Side-chain substitutions in a nanobody against a DUF86 protein

Our target was a DUF86-containing protein from Desulfofervidus auxilii.

Target sequence: MILKERIIKERVKELKEVIENLKEISQLSQDEFVSSYKHYWLAERGLQLAAEILFDIGNHILAGYYKISAKDYEDILDKLKEMKVISPNLRNRLLGLGGFRNILVHEYLIIDRNKIYDELKTGLIDFEDFIKETISWLKKVK

Starting nanobody: DVQLQESGGGLVQAGGSLRLSCAASGSISSISQLGWWRQAPGKEREFVARIWFSIVTALADSVKGRFTISIDSAENTLALQMNRLKPEDTAVYYCFARSGRDYWGQGTQVTVSS

This is the structural model for those sequences.
């Protein structure tokens, strides 16, 4: 296994672990979730980490295999689609993820716990599909 | 349950404008993700625009610079302003909401003639 493949696989493992932990939190009722900082702080941080790891994987792929330097989060997604690492459908589902990550980091006063819960219930599939498409791409690029 | 009803579709000449609206049965400003998708005859439904947390917007490449997504909290509606319309924008446009699960409207037809 070459060094750049190993780094990507390690990041994918990290992303899987974050997503599984978020899935655990998603099993709570909405009332249980919003009533305890132990739940919503972990979910906010977990979603932030998931987004950051996704973009880190993207950067490692672009720099390591294609010698591309992306300008920002949206450019990472565009370049991954252009190089056929991810499908156009998945790229479209991920549009805005960088902005979402920035809300979690910089706009904490406007974070709505109920909206975080909604993302836990229905948004984790986008990260799971990113993992699947990245693994599929890794098999092809060898 | 969230019920969504689109309006504002119709026939327009290329280069023209239309504004779509989507009414929701609950408070639209409390919904985490709202958007518009479209489906042309013989094609799969495709993403058009999304707004997260009433703030973060994203648009498909084919509509950037021409379409704008917004929320009108006073009217409790999601809007899609479509400018410089092209024949390839012809489709049924669906309102989308993510609120614990995914909800879809019935769709509104937009037809752009050349």
């Amino acid at each position: 296994m070459i060094l750049k493949e190993r780094i990507i696989k390690e990041r994918v493992k990290e992303l899987k672990e974050v997503i599984e932990n978020l899935k655990e939190i998603s099993q709570l009722s909405q009332d249980e979730f919003v009533s305890s900082y132990k739940h919503y702080w972990l979910a906010e941080r977990g979603l932030q980490l998931a987004a950051e790891i996704l973009f880190d994987i993207g950067n490692h792929i672009l720099a390591g295999y294609y010698k591309i330097s992306a300008k920002d989060y949206e450019d990472i997604l565009d370049k991954l689609k252009e190089m056929k690492v991810i499908s156009p459908n998945l790229r479209n589902r991920l549009l805005g993820l960088g902005g979402f990550r920035n809300i979690l980091v910089h706009e904490y006063l406007i974070i709505d716990r109920n909206k975080i819960y909604d993302e836990l219930k229905t948004g984790l599939i986008d990260f799971e599909d990113f993992i699947k498409e990245t693994i599929s791409w890794l098999k092809k690029v060898k | 349950d969230v019920q969504l009803q689109e309006s504002g579709g119709g026939l327009v000449q290329a280069g023209g404008s239309l504004r779509l609206s989507c009414a929701a049965s609950g408070s639209i400003s409390s919904i985490s993700q709202l958007g518009w998708w479209r489906q042309a005859p013989g094609k799969e439904r495709e993403f058009v625009a999304r707004i997260w947390f009433s703030i973060v917007t994203a648009l498909a490449d084919s509509v950037k610079g021409r379409f704008t997504i917004s929320i009108d909290s006073a009217e409790n509606t999601l809007a899609l302003q479509m400018n410089r319309l092209k024949p390839e924008d012809t489709a049924v446009y669906y309102c989308f909401a993510r609120s614990g699960r995914d909800y879809w409207g019935q769709g509104t037809q937009v037809t752009v003639s050349s």

All structures and effects on binding described here were computed, not measured.

In round one, the nanobody received S to Q at position 32 in CDR1, plus R to M at position 98 and G to S at position 100 in CDR3, and binding was predicted to weaken greatly. The serine had rested against target K115 and D118, the arginine had hydrogen-bonded to target T122, and the glycine backbone to D118. The variant could not be placed reliably, and no single substitution could be blamed. The starting sequence remained the working design.

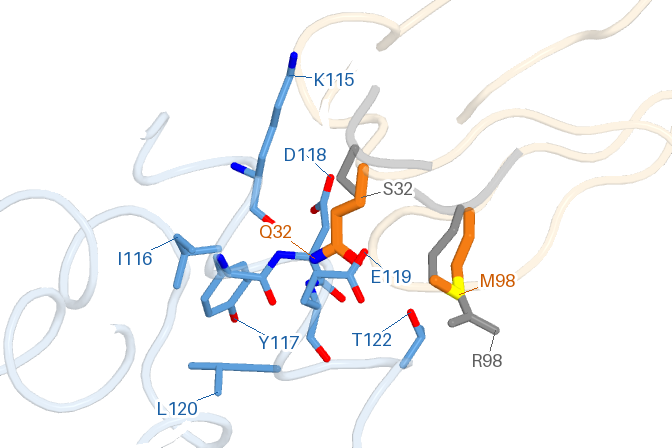
S to Q at position 32 and R to M at position 98, overlaid on the earlier pose near target K115, D118, E119 and T122, with old side chains gray, new ones orange and target residues blue. Each close-up shows one of several predicted models, with close polar atoms joined by dashes; the text follows the consensus of the predictions, so the two can differ.

Round two, W to F at position 52 in CDR2, was expected to hurt. Tryptophan had lain across target G96, L97 and F100. A smaller ring may have covered that patch less well, although there was no dependable model to check. We kept tryptophan.

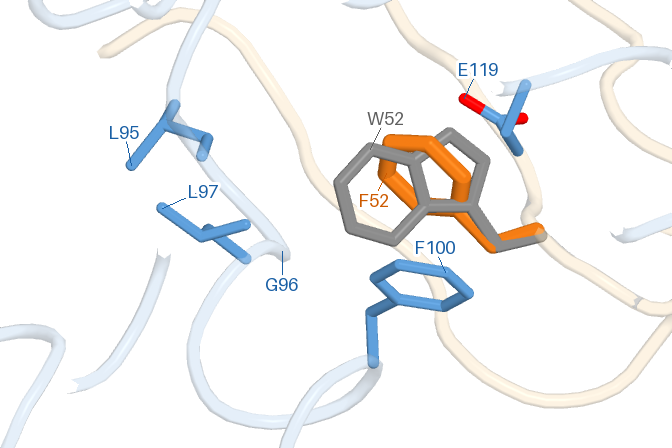
W to F at position 52, beside target G96, L97 and F100.

Round three combined S to V at position 32 with two CDR2 substitutions, V to Y at position 56 and L to D at position 59. The set was predicted to weaken binding sharply and was dropped. Binder V56 had sat against target G99 and I103, while binder L59 only grazed target L95. Tyrosine might have been too bulky, but with three changes and an uncertain placement, the cause stayed open.

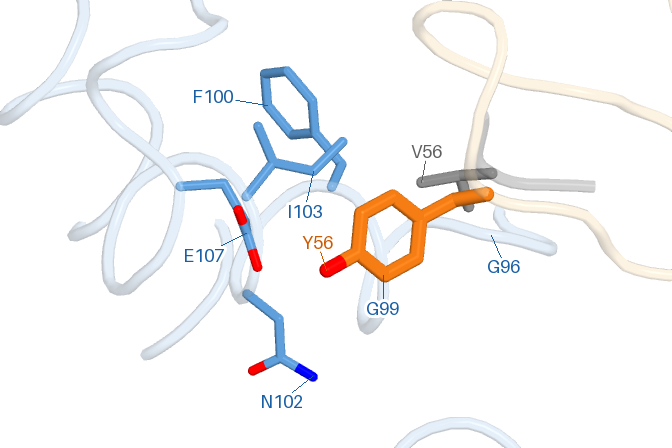
V to Y at position 56, near target G96, G99 and I103.

In round four, R to N at position 98 was expected to hurt. Asparagine is much shorter and perhaps could not reach target T122, which arginine had both touched and hydrogen-bonded. Its own contacts could not be established, and arginine stayed.

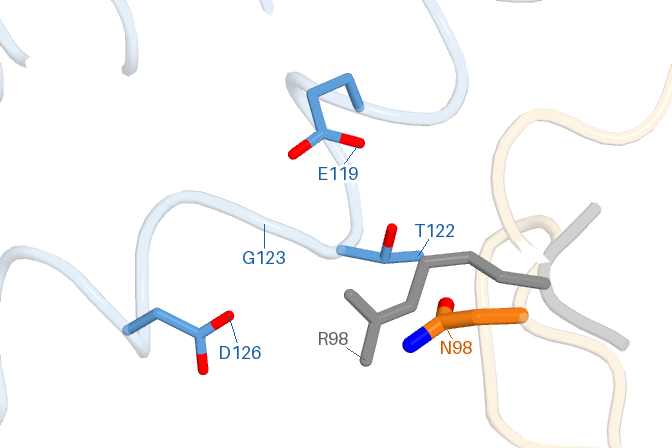
R to N at position 98, near target T122 and D126.

Round five made F to K at position 53 in CDR2, and the prediction was weaker binding. The ring had nestled among target F100, I103, K115 and I116. No trustworthy pose emerged, but a charged amine would plausibly be unwelcome in a largely hydrophobic patch beside another lysine. We set it aside.

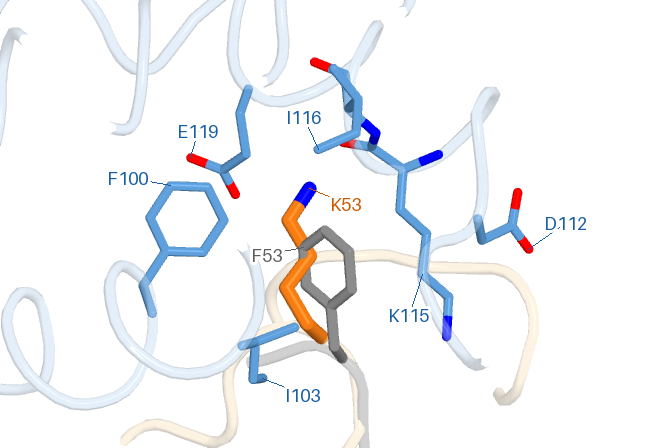
F to K at position 53, overlaid on the earlier pose among target F100, I103, K115 and I116.

Round six, I to R at position 55 in CDR2, was predicted to strengthen binding. Isoleucine had merely brushed target I110. Arginine lay along target I103 and formed a salt bridge with E107, suggesting that a long stem with a positive tip suited this spot. Elsewhere, binder S32 gained hydrogen bonds to target D118 and E119, while binder R98 lost one to target T122 and binder G100 lost its bond to D118. This became the working design.

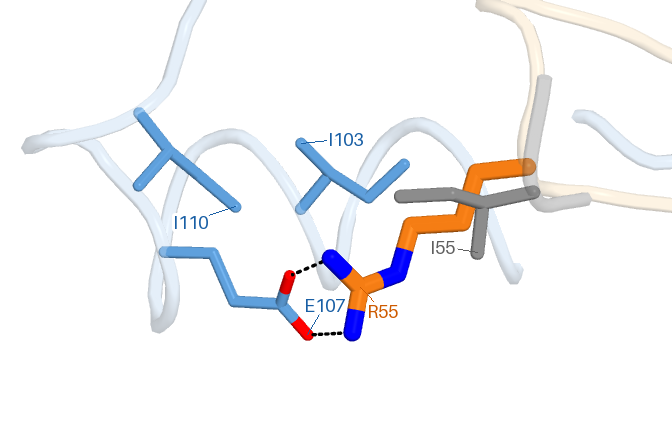
I to R at position 55, with target I103, E107 and I110.

Round seven brought S to G at position 32, F to L at position 53 and R to Y at position 98, together expected to hurt badly. The variant had no reliable placement. Glycine lacked serine's hydroxyl for target D118 and E119, leucine offered less surface to the target F100 patch, and tyrosine could not reproduce the salt bridge that arginine now made with target D126. Any of these could have mattered, and none was kept.

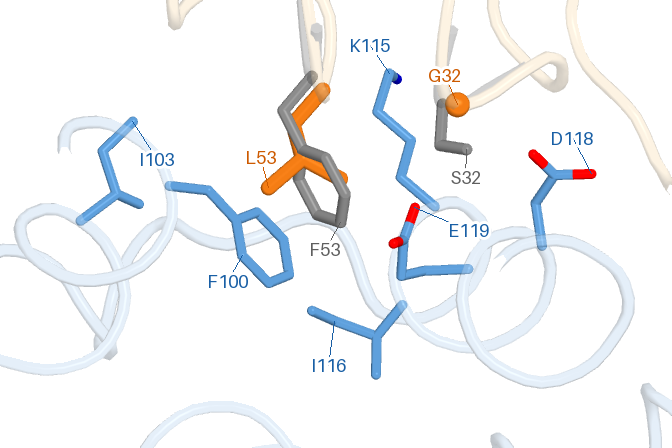
F to L at position 53 and S to G at position 32, near target F100, I116, D118 and E119.

In round eight, F to M at position 53 was expected to help. Methionine retained target F100, K115 and I116 as neighbors and exchanged E119 for I103, though binder S32 lost a hydrogen bond to target D118. Lysine had been flexible too, so the likely advantage was flexibility in an uncharged, hydrophobic chain. We carried methionine forward.

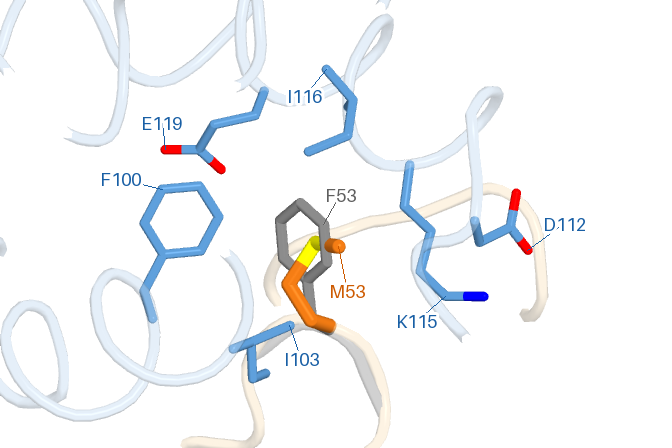
F to M at position 53, among target F100, I103, K115 and I116.

Round nine, A to V at position 58 in CDR2, was predicted to strengthen binding. Both residues touched target L95, and valine's extra methyl groups may have fitted more snugly against it. Binder R50 also gained a hydrogen bond to the backbone of target R93. Valine joined the working design.

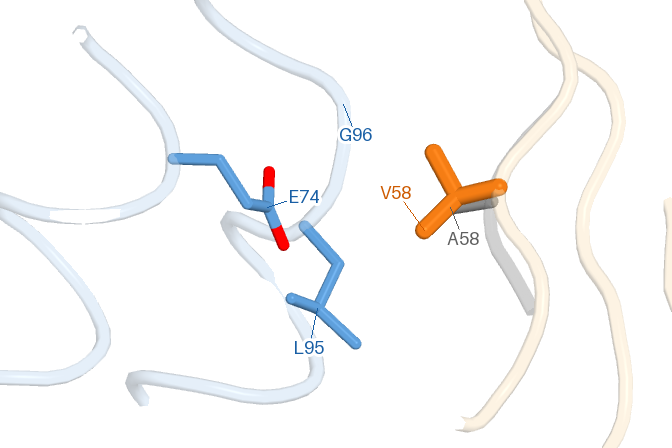
A to V at position 58, near target E74, L95 and G96.

For round ten, R to F at position 50 in CDR2, the prediction was much weaker binding. Arginine had hydrogen-bonded to the target backbone at N92, R93 and L95. Phenylalanine simply leaned on L95, which apparently did not repay the lost bonds in this design. We kept arginine.

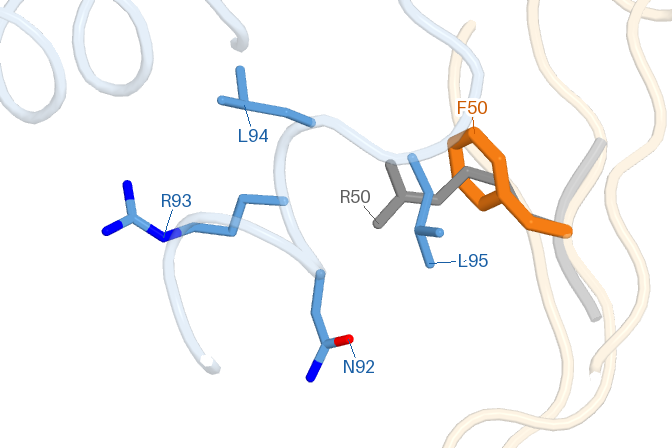
R to F at position 50, beside target N92, R93 and L95.

In round eleven, W to R at position 52 was expected to hurt severely. Removing the broad ring from target G96, L97 and F100 left no convincing pose. Lost hydrophobic cover, or another positive charge in a loop already holding binder R50 and R55, might have been responsible. The working design stood.

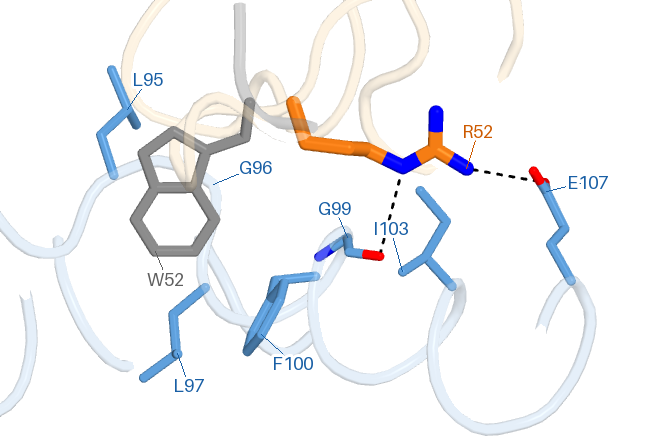
W to R at position 52, near target L95, G96, L97 and F100.

Round twelve, S to N at position 32, was predicted to weaken binding greatly. Asparagine preserved a hydrogen bond to target E119 but lost serine's backbone bond and packing with D118. Binder Q33 also lost its bond to E119, and binder R50 its contacts with target R93. The larger side chain may have nudged the interface out of register, and serine stayed.

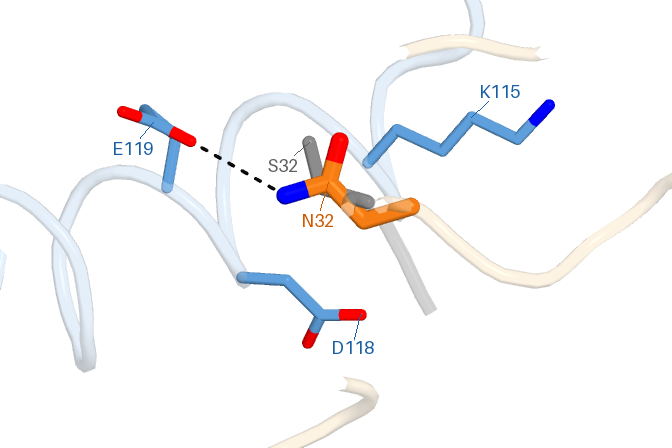
S to N at position 32, with target K115, D118 and E119.

G to I at position 100, in round thirteen, was expected to hurt a great deal. The glycine backbone had by then been hydrogen-bonding to target T122. A branched side chain could have obstructed that approach or strained the loop, but the model was too uncertain to say. We retained glycine.

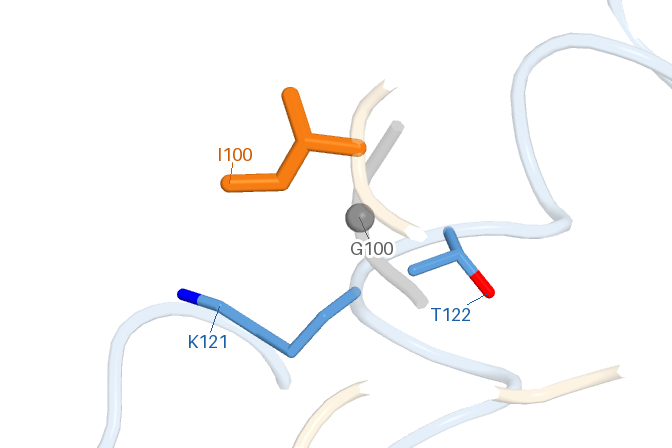
G to I at position 100, beside target K121 and T122.

Round fourteen combined W to R at position 52, S to E at position 54 in CDR2 and D to E at position 102 in CDR3, and binding was predicted to strengthen. The arginine gave up target F100 but still covered G96 and L97, adding a hydrogen bond to the L95 backbone and a salt bridge with E119. At position 54, a hydrogen bond to target K115 became a salt bridge, despite the nearby negative charge of target D112. Position 102 had no consistent target contact before or after.

Recall that the same arginine, alone in the same background, had been expected to hurt severely. One or both companions therefore mattered. Binder E54 seemed the likelier, perhaps by balancing the loop's charge, but it was never tested separately. All three entered the working design.

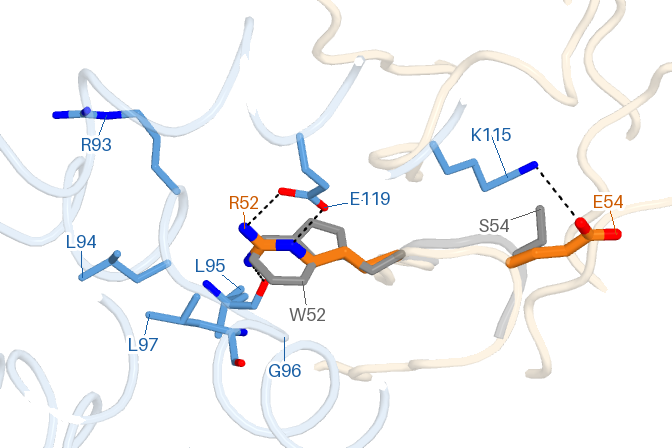
W to R at position 52 and S to E at position 54, near target L95, G96, L97, K115 and E119.

In round fifteen, S to T at position 30 in CDR1 left predicted binding about the same. Both residues only skimmed target N114, K115 and D118, and threonine added a faint touch on the target's Q30. An extra methyl group probably mattered little at such a loose contact, and it was not adopted.

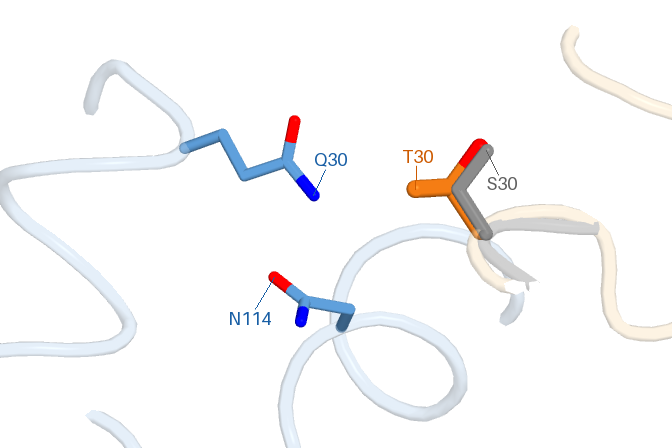
S to T at position 30, near target Q30 and N114.

Round sixteen, S to D at position 29 in CDR1, was expected to make little difference. Either residue hydrogen-bonded to target K115 through its own backbone, which may explain why the side chain counted for so little. No salt bridge appeared, and we stayed with serine.

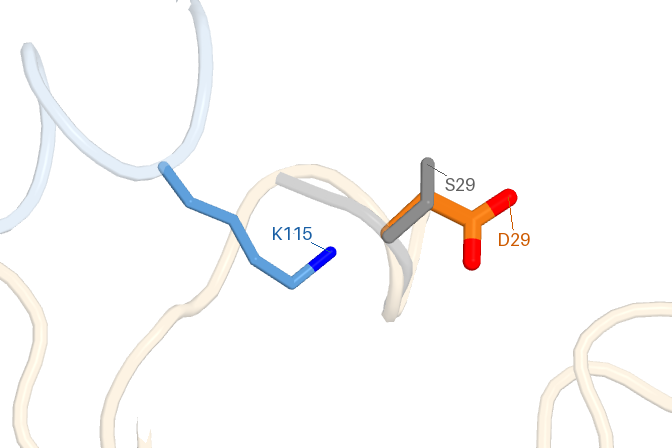
S to D at position 29, beside target K115.

Round seventeen returned to R to F at position 50, and this time it was predicted to strengthen binding. Once more, the bonds to the target backbone at N92, R93 and L95 disappeared, leaving the ring against L95. Now, however, the binder's framework W37 also gained contact with L95, and binder V58 with target E74, while binder Q33 lost packing against target E119. Only the substitutions of round fourteen separated this attempt from round ten. Perhaps binder R52, holding the L95 backbone itself, had freed position 50 for a hydrophobic role. Phenylalanine was kept.

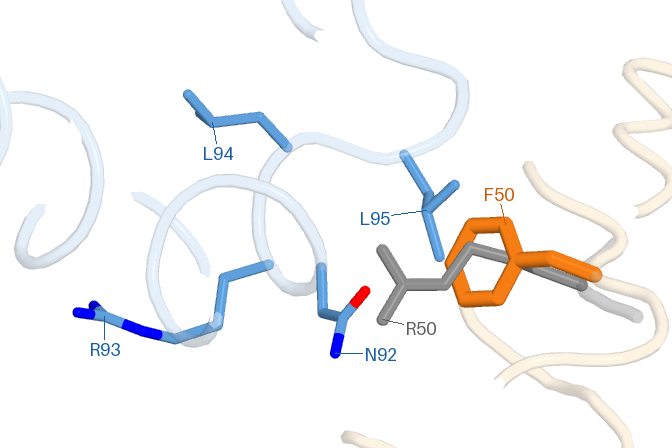
R to F at position 50, with target N92, R93, L94 and L95.

That gave the best design overall, with a confidently modelled interface and much stronger predicted binding than the start. It carried F50, R52, M53, E54, R55, V58 and E102.

Final nanobody: DVQLQESGGGLVQAGGSLRLSCAASGSISSISQLGWWRQAPGKEREFVAFIRMERVTVLADSVKGRFTISIDSAENTLALQMNRLKPEDTAVYYCFARSGREYWGQGTQVTVSS

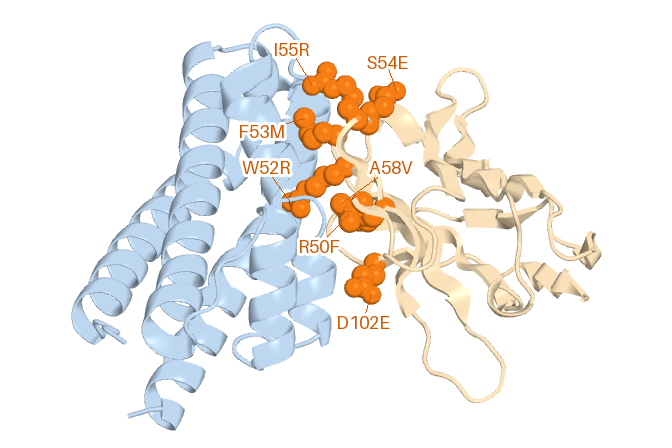
The whole final complex, with the target pale blue, the binder pale orange and side chains that differ from the start as orange spheres.

So what did this target want from a binder? The predictions favored an interface centered on CDR2, with hydrophobic side chains on two patches. Binder F50 and V58 joined framework W37 and F47 around target L95, while flexible binder M53 met target F100, I103 and I116, with binder V56 alongside. Around these, they favored complementary charges: binder R52, E54, R55 and R98 paired with target E119, K115, E107 and D126, respectively. Small residues suited binder positions 32 and 100, whose backbones bonded to target D118 and T122.

The predictions argued against asparagine at 32 or 98, isoleucine at 100, lysine at 53 and phenylalanine at 52. Two choices depended on their company: arginine at 52 was favored only alongside the glutamates at 54 and 102, and phenylalanine at 50 only once all three were in place.